The starting design is an antibody Fv modelled against a BrnT family toxin from Betaproteobacteria.

Target: MHFTCDPNKSRANYFKHGIVLEFAQFLDWTKEVVWQDVRYNYNEVRMSGLVPLEGKLYAVVYVLRAESTRIISLRTANKREVKRYEKNQ

Starting design: VH: EVQLQESGTELVKPGASVKISCKASGYTFTSYGIHWVKQRPEQGLEWIGYIDPSNGKIKYNEKFKVKATLTADQSSSTAYMQLNSLTSEDSAVYFCKRWFINRNDEDYWGQGTTLTVSS VL: DIELTQSPSSLSASLGGKVTITCKASQDTKFLIGWYQHKPGKGPRLLIHYTDVLQPGIPSRFRGSGSGRDYSFSISNLEGGDIATYYCLQDLMTLTFGGGTKLEIK

Here is the predicted structure of the unmutated complex.
Amino acid sequence: MHFTCDPNKSRANYFKHGIVLEFAQFLDWTKEVVWQDVRYNYNEVRMSGLVPLEGKLYAVVYVLRAESTRIISLRTANKREVKRYEKNQ
Amino acid sequence: EVQLQESGTELVKPGASVKISCKASGYTFTSYGIHWVKQRPEQGLEWIGYIDPSNGKIKYNEKFKVKATLTADQSSSTAYMQLNSLTSEDSAVYFCKRWFINRNDEDYWGQGTTLTVSS
Amino acid sequence: DIELTQSPSSLSASLGGKVTITCKASQDTKFLIGWYQHKPGKGPRLLIHYTDVLQPGIPSRFRGSGSGRDYSFSISNLEGGDIATYYCLQDLMTLTFGGGTKLEIK
């Protein structure tokens, strides 16, 4: 899986959430719990995923492209999202 | 309070093996990876590898993948590093550290384990 | 694999003075450079992450800057407690350390 991101969004994500978007490539995507984000009409298909790494759970928003996955946002999952992840195991 | 308590000073003979421990307390052991770092006065700090205690996944620095074996025991909240076929080049201080990637997390290190390999 | 070239390897400065340490990366690190303080008998202490973001409890006399491949770390108003070895570090998932800078204060 090939990951891309906007460098300006990566810096914004770091100052907002404490994590650079480039980190998404190291998450364990084989254990993802995912759904399509339909909260708004985005003009593109956005996915929301809960993806673990090293005993932590991350919430990722991304766009599927033909040959890449473009990361939009990345943060540590909150308690409600951890519960959602656990129920889908 | 978060603590990483390492095993004490080790004096061993060349060719032997040693297993260094890193006991975690004050947090959920499986929520953070554990890194291992070698420190020698003239060579500085070198990364050995990491282990994910929740599932046992490991990544080694290629330089150390034959020398070191990382394990973790969830029931005792302890990470281990075994060093094999010891030589004088393995004499060093060895640190465990809790993984730190998120600005909102705190960075924690063990106190270090001094290993001396001599005949 | 990234390499970090840190300079100088040692330096000496006066109390109340200022020092600057540089770290040059073999490729663009995208601001993913941190700075560690290491004193004998203790674990290393993270001072700065992501080029210039101070860790909680670290005084503002410690500063970082840089971009691309070229990064700097400075300590102003030097105190005796600043005697240590300082390392730059790139830590995304794996760790890469610079060669270290031993600071002495007179």

Every structure and outcome here is inferred by computation, and none is measured. Numbering is sequential along each chain; binder residues carry VH or VL, and all others are the target's.

VL lies against the target's helices, with VL Y50 among R11, Y14, F15 and V20, and VL L92 and VL M93 on F23 and F26. VH W99 and VH I101 also meet F23, while VH R103 rests on Y14 and hydrogen bonds to the backbone of F15 and G18. At the polar edge, VH D52 sits against E54 and VH D105 forms a salt bridge with K56. This is the first working design, to which substitutions are applied until a better one replaces it.

Consider VH S31→V + VL Y50→V, which is predicted to worsen binding greatly. VH S31 only grazes E54, G55 and K56, whereas the VL Y50 ring covers a broad helical patch that valine may not reach. The design has no reliable pose to confirm this.

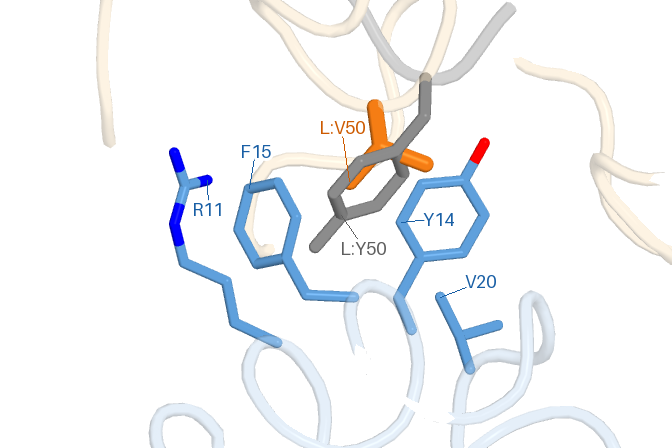
VL Y50→V beside R11, Y14, F15 and V20, with the old side chain gray, the new one orange and target residues blue. These views use one predicted model apiece and draw its polar contacts as dashes; the discussion ignores those that don't recur across predictions.

Relative to the working design, VH D52→Y + VH R103→S makes the predicted interaction much weaker. Serine is probably too short to cover Y14 as arginine does, and tyrosine may crowd E54. The new contacts are too uncertain to separate these possibilities.

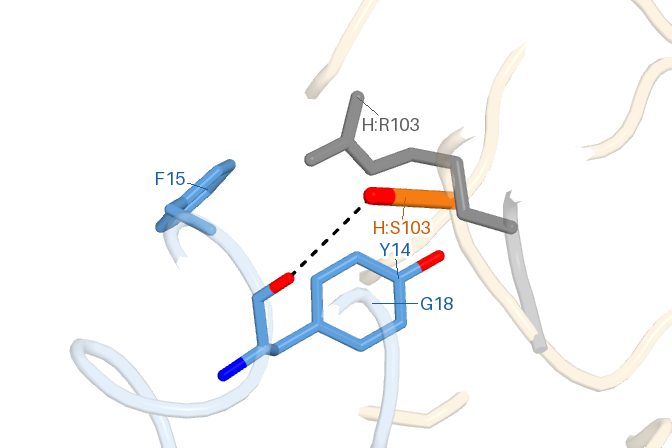
VH R103→S with target Y14, F15 and G18.

When VH Y32→F + VH S54→M + VL Y50→H is applied, binding should weaken sharply. Phenylalanine lacks the hydroxyl that VH Y32 offers K56, histidine puts a smaller, more polar ring on the helical patch, and methionine adds bulk near G55. No dependable pose emerges, and any of them could be responsible.

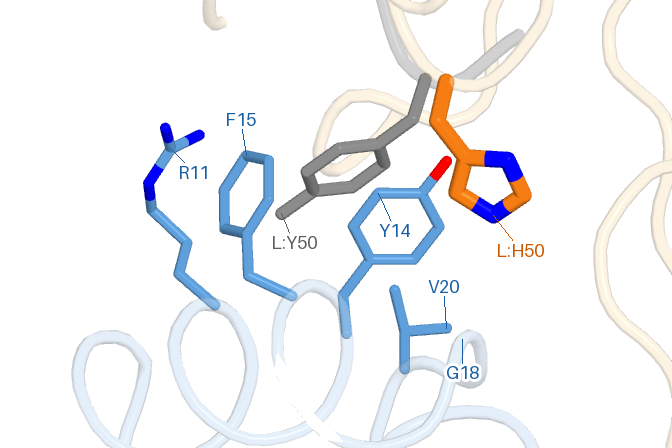
VL Y50→H laid onto the earlier pose, near R11, Y14, F15 and V20.

With VL F31→N + VL Y50→M + VL L92→Y in place, the binder is expected to hold the target far more loosely. Both rings that lie against R11 are removed, and a larger side chain replaces the leucine on F23 and F26. Lost packing and crowding are plausible, though the complex is not placed with confidence.

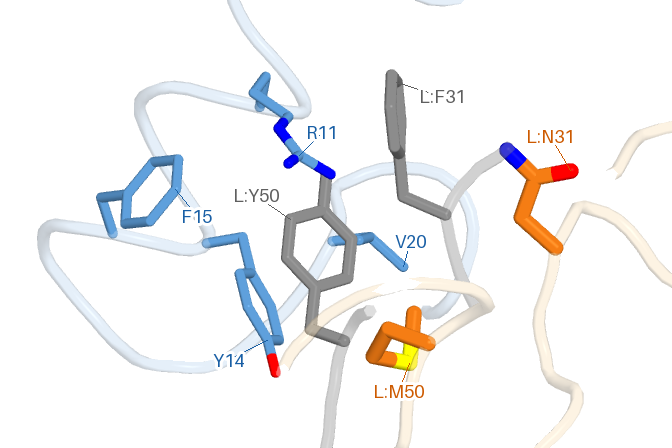
VL Y50→M + VL F31→N with target R11, Y14, F15 and V20.

As for VH T30→K + VH D105→W, predicted binding gets worse. VH T30 is marginal to the interface, but tryptophan cannot keep the salt bridge between VH D105 and K56. That loss or the added bulk may matter; the new pose is too uncertain to tell.

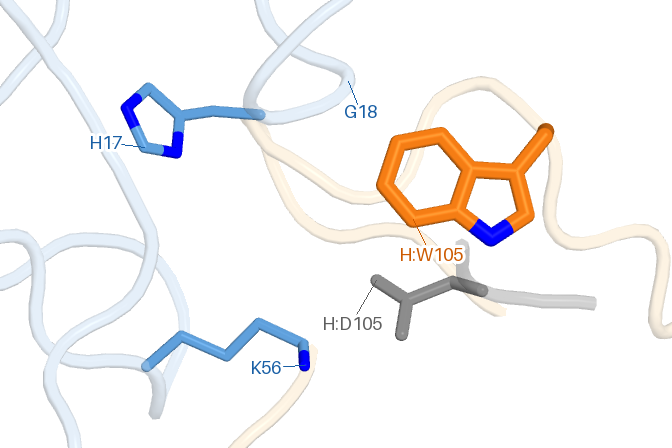
VH D105→W laid onto the earlier pose, near H17, G18 and K56.

If the binder is edited by VH W99→M + VH R103→P + VL V53→N, it should bind much less strongly. The original residues cover F23, Y14 and F15. Proline also restricts the loop and has no amide hydrogen, which could disrupt the backbone bond with G18, although no trustworthy pose shows it.

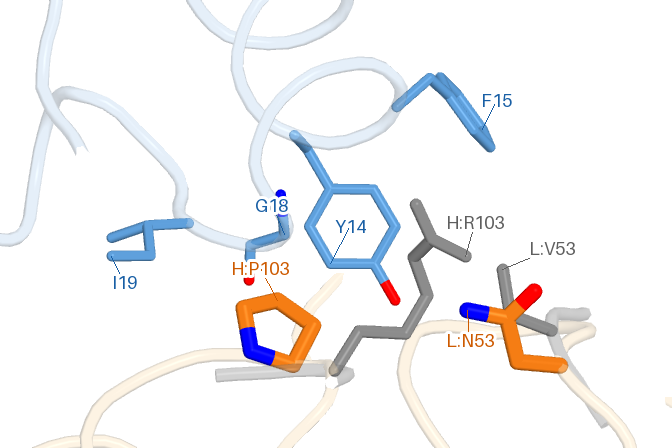
VH R103→P + VL V53→N laid onto the earlier pose, near Y14, F15, G18 and I19.

Consider VH D52→K + VH S54→N, which tends to worsen modelled binding. A lysine next to E54 looks attractive on charge alone, but the design settles into no reliable pose. Side-chain length may count here, or the asparagine near G55 may carry the cost.

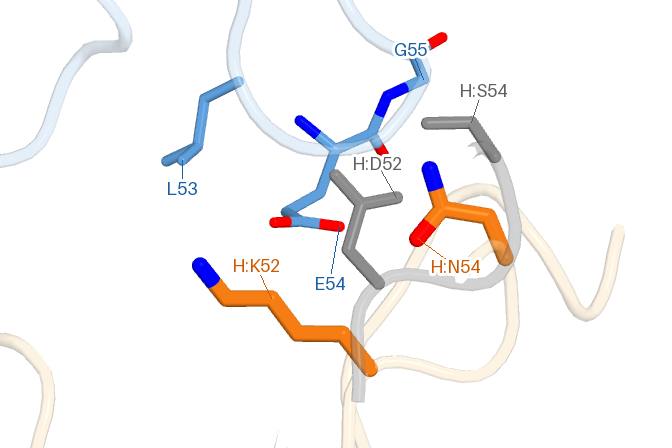
VH D52→K + VH S54→N with target L53, E54 and G55.

Relative to the working design, VH F100→R + VL K30→H + VL M93→L makes the predicted interaction stronger. Where lysine only brushes E22, VL H30 hydrogen bonds to it and lies against P7. VL L93 keeps F26 but gives up F23 and L53, and VH R100 just reaches Y14. Nearby, VH W99 gains F26, VL F31 gains P7 and VL L32 gains E22, while VL L92 leaves F23. A closer fit around P7 and E22 may explain the gain, though no substitution is isolated. All three enter the working design.

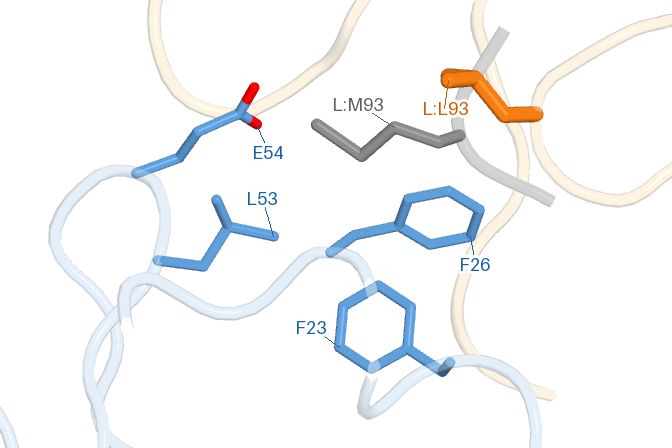
VL M93→L with target F23, F26, L53 and E54.

When VH G33→V + VH D52→E + VL Y50→N is applied, binding should persist about unchanged. VL N50 keeps Y14 and hydrogen bonds to R11 but loses V20, so a ring is apparently not essential there. VH E52 still holds a negative charge near E54. New hydrogen bonds from VH S54 to E54 may offset VH W99 leaving F26. The working design stays.

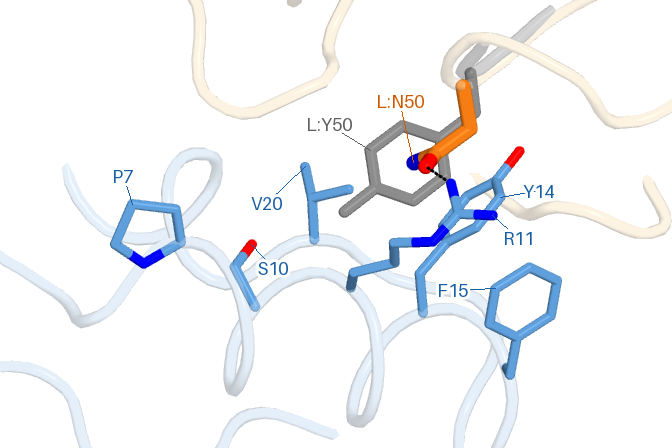
VL Y50→N with target R11, Y14, F15 and V20.

With VL H30→N + VL L93→V in place, the binder is expected to hold the target more loosely. Asparagine keeps the E22 hydrogen bond but not the packing against it, and VL F31 loses P7, VL L32 loses E22 and VH W99 loses F26. Valine adds F23, which seems not to compensate.

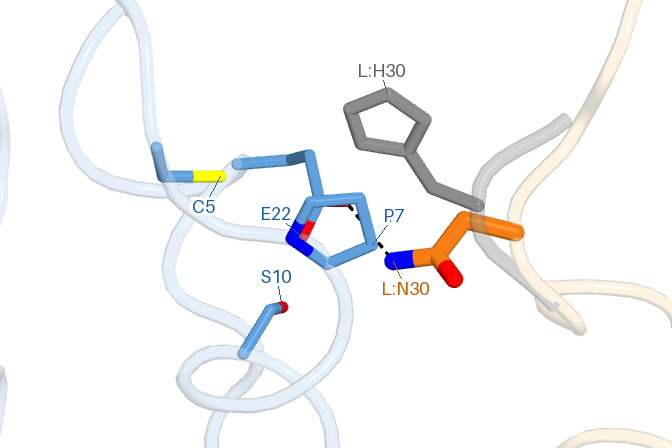
VL H30→N with target C5, P7, S10 and E22.

As for VL Y50→L + VL D91→G, predicted binding gets better. Leucine retains Y14, V20 and the backbone hydrogen bond to R11, shedding tyrosine's other contacts with R11, and VL L92 gains V20. VL position 91 has no steady target contact before or after, so any effect of glycine is probably indirect, through loop shape or the removal of charge. Both substitutions are carried forward.

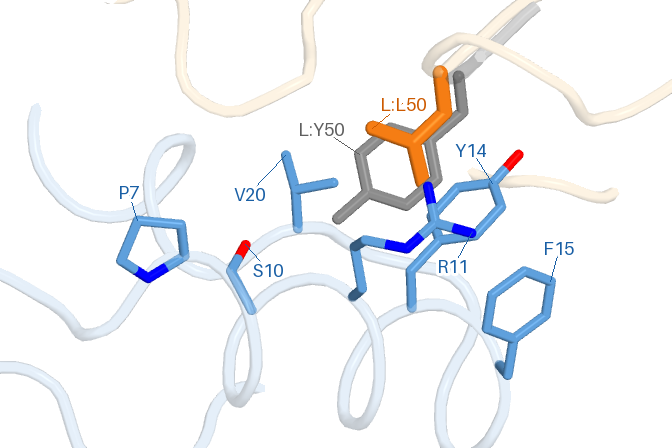
VL Y50→L with target R11, Y14, F15 and V20.

If the binder is edited by VH S54→G + VH R103→E, it should bind less strongly. Glutamate preserves Y14 and the backbone bond with G18 but no longer lies against F15 or G18, suggesting that arginine's reach matters. Near the new glycine, VH G33 also loses its hydrogen bond to E54.

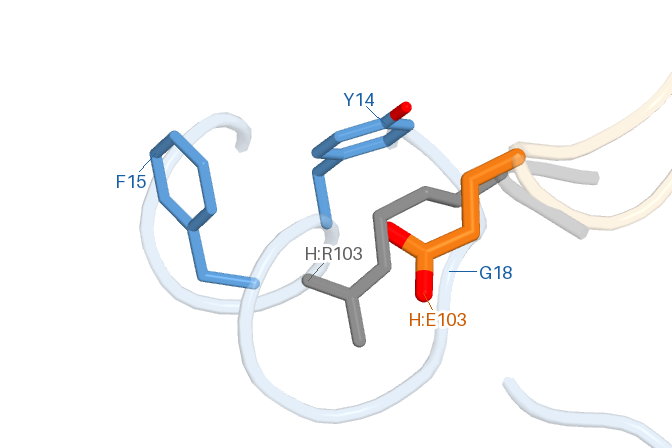
VH R103→E with target Y14, F15 and G18.

Consider VH W99→M + VL L50→Y, which tends to leave predicted binding about the same. Methionine gives up tryptophan's contacts with F23, F26, L53 and E54, while the restored tyrosine adds packing on R11 and F15, and VH N102 picks up V20 and F23. Gains and losses may cancel, and neither substitution is kept.

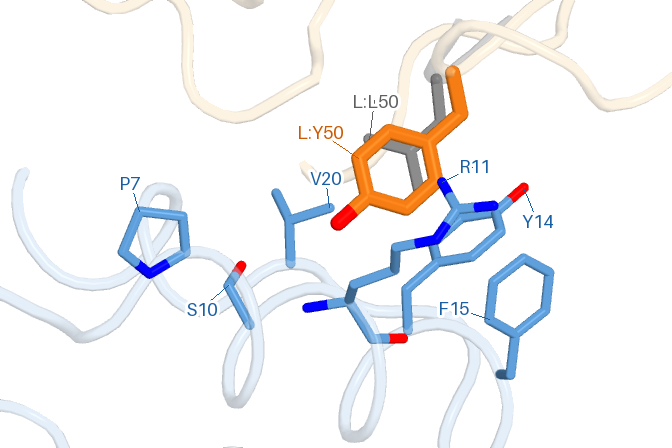
VL L50→Y with target R11, Y14, F15 and V20.

Relative to the working design, VH N102→D + VL L92→D makes the computed interaction far weaker. VL L92 sits among V20, E22 and F26, where aspartate would face both nonpolar surface and a like charge. The other aspartate would lie by the G18 backbone. Both look unfavorable, but no reliable pose is available to check.

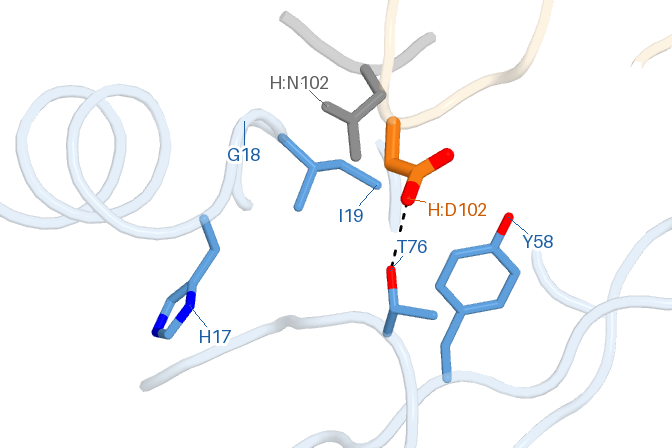
VH N102→D with target H17, G18, I19, Y58 and T76.

When VH S54→Y + VL L32→I + VL L50→H is applied, binding should weaken greatly. Isoleucine changes the shape presented to V20 and E22, histidine brings polarity to Y14 and V20, and tyrosine adds bulk by E54. The resulting pose is uncertain, leaving the cause open.

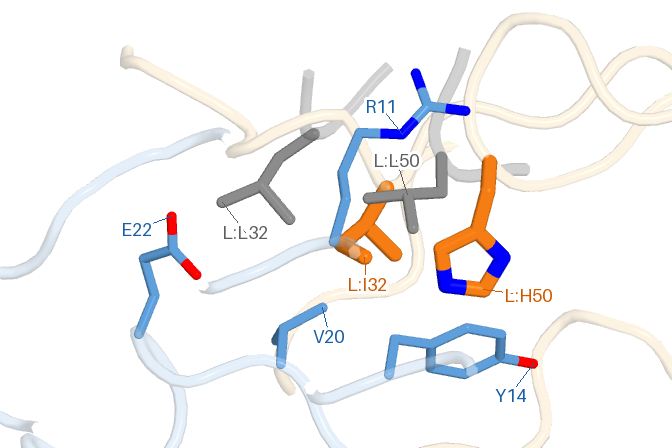
VL L50→H + VL L32→I with target R11, Y14, V20 and E22.

With VH D52→A + VH N102→H in place, the binder is expected to hold the target more tightly. Alanine still touches E54 but removes the like charge beside it. Histidine keeps G18, adds I19 and hydrogen bonds to the H17 backbone, while VH Y32 gains packing on K56. Less repulsion and a fuller loop contact could both contribute, and the pair joins the working design.

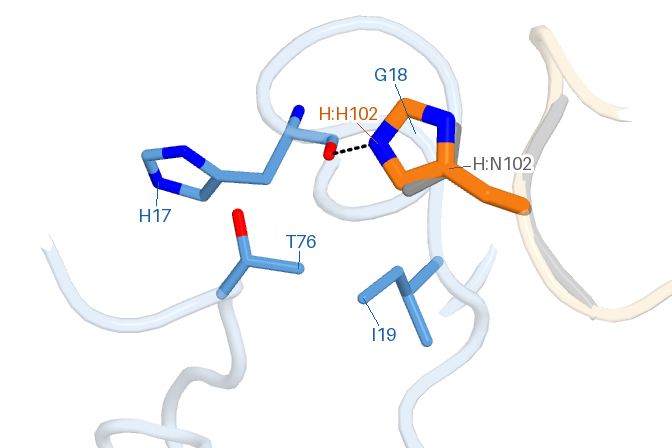
VH N102→H with target H17, G18, I19 and T76.

As for VH R103→T + VL L50→F, predicted binding gets much worse. Threonine keeps Y14 and G18 but loses F15, and phenylalanine covers more of the helical patch but loses the backbone hydrogen bond to R11. VH H102 shifts from H17 and G18 to Y58. The loop may be displaced, though the contacts do not fully explain so large a drop.

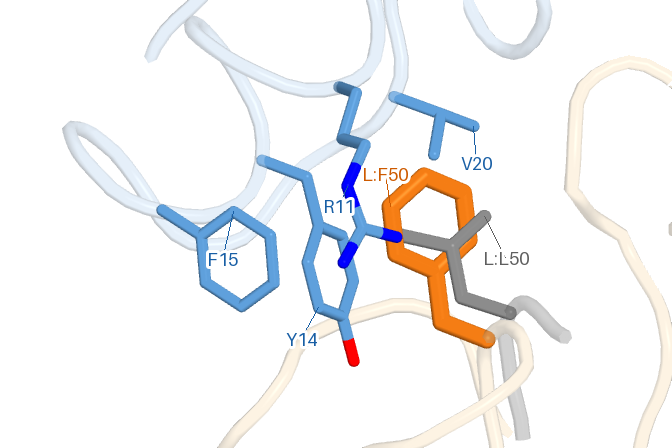
VL L50→F with target R11, Y14, F15 and V20.

If the binder is edited by VH Y50→F + VL L93→I, it should bind less strongly. Removing the hydroxyl ends the VH Y50 hydrogen bond to E54, and VH G33 loses its own, although VH S54 gains bonds there. Isoleucine keeps F26, but VH W99 loses it and VH R103 leaves F15. Either substitution could be responsible, and neither is kept.

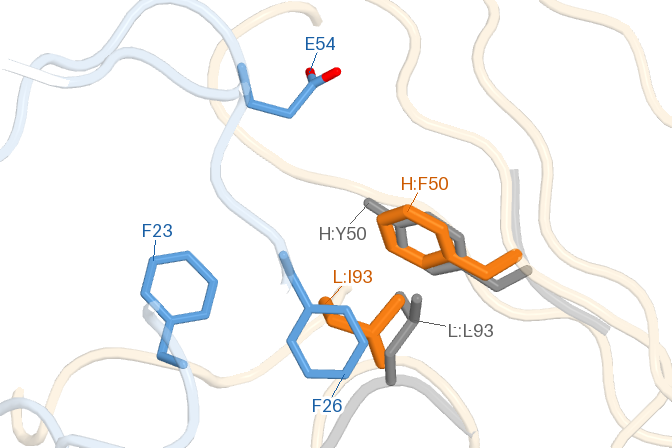
VL L93→I + VH Y50→F with target F23, F26 and E54.

The best design carries VH D52→A + VH F100→R + VH N102→H + VL K30→H + VL Y50→L + VL D91→G + VL M93→L. It is predicted to bind far better than the start, with moderate confidence in the modelled interface.

Final design: VH: EVQLQESGTELVKPGASVKISCKASGYTFTSYGIHWVKQRPEQGLEWIGYIAPSNGKIKYNEKFKVKATLTADQSSSTAYMQLNSLTSEDSAVYFCKRWRIHRNDEDYWGQGTTLTVSS VL: DIELTQSPSSLSASLGGKVTITCKASQDTHFLIGWYQHKPGKGPRLLIHLTDVLQPGIPSRFRGSGSGRDYSFSISNLEGGDIATYYCLQGLLTLTFGGGTKLEIK

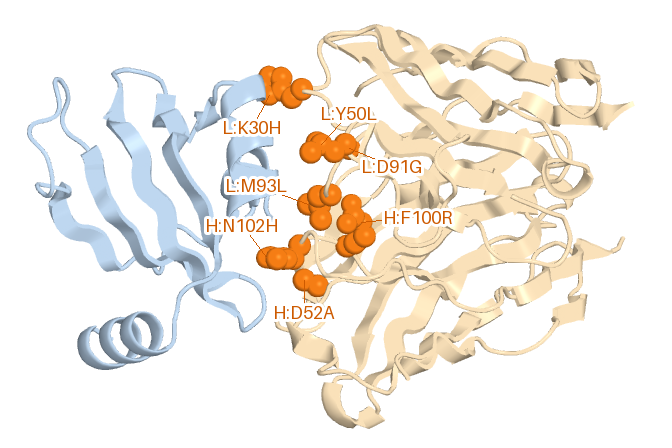
The whole final complex, with the target pale blue, the binder pale orange and the side chains that differ from the start as orange spheres.

The predictions favor a binder that covers the target's nonpolar helical surface and secures its edges with hydrogen bonds. On Y14, F15 and G18 they favor arginine at VH 103, since every design replacing it fares worse, though always alongside other substitutions. Histidine suits VH 102, reaching the H17 backbone, and VL 30, spanning P7 and E22. At VL 50, leucine covers Y14 and V20 while its backbone bonds to R11; tyrosine and asparagine also keep that bond and appear tolerable.

Around F23 and F26, the favored side chains are hydrophobic: leucines at VL 92 and VL 93, isoleucine at VH 101 and tryptophan at VH 99, although methionine there is tolerated in one combination. Beside E54 and K56, the preference is for a small neutral residue at VH 52 and tyrosine hydroxyls at VH 50 and VH 32.

The predictions argue against acidic residues at VL 92, VH 102 and VH 103, large side chains at VH 52 and VH 54, histidine at VL 50, and beta-branched residues at VL 93. All these preferences come from combined substitutions, so each remains an inference about its own position.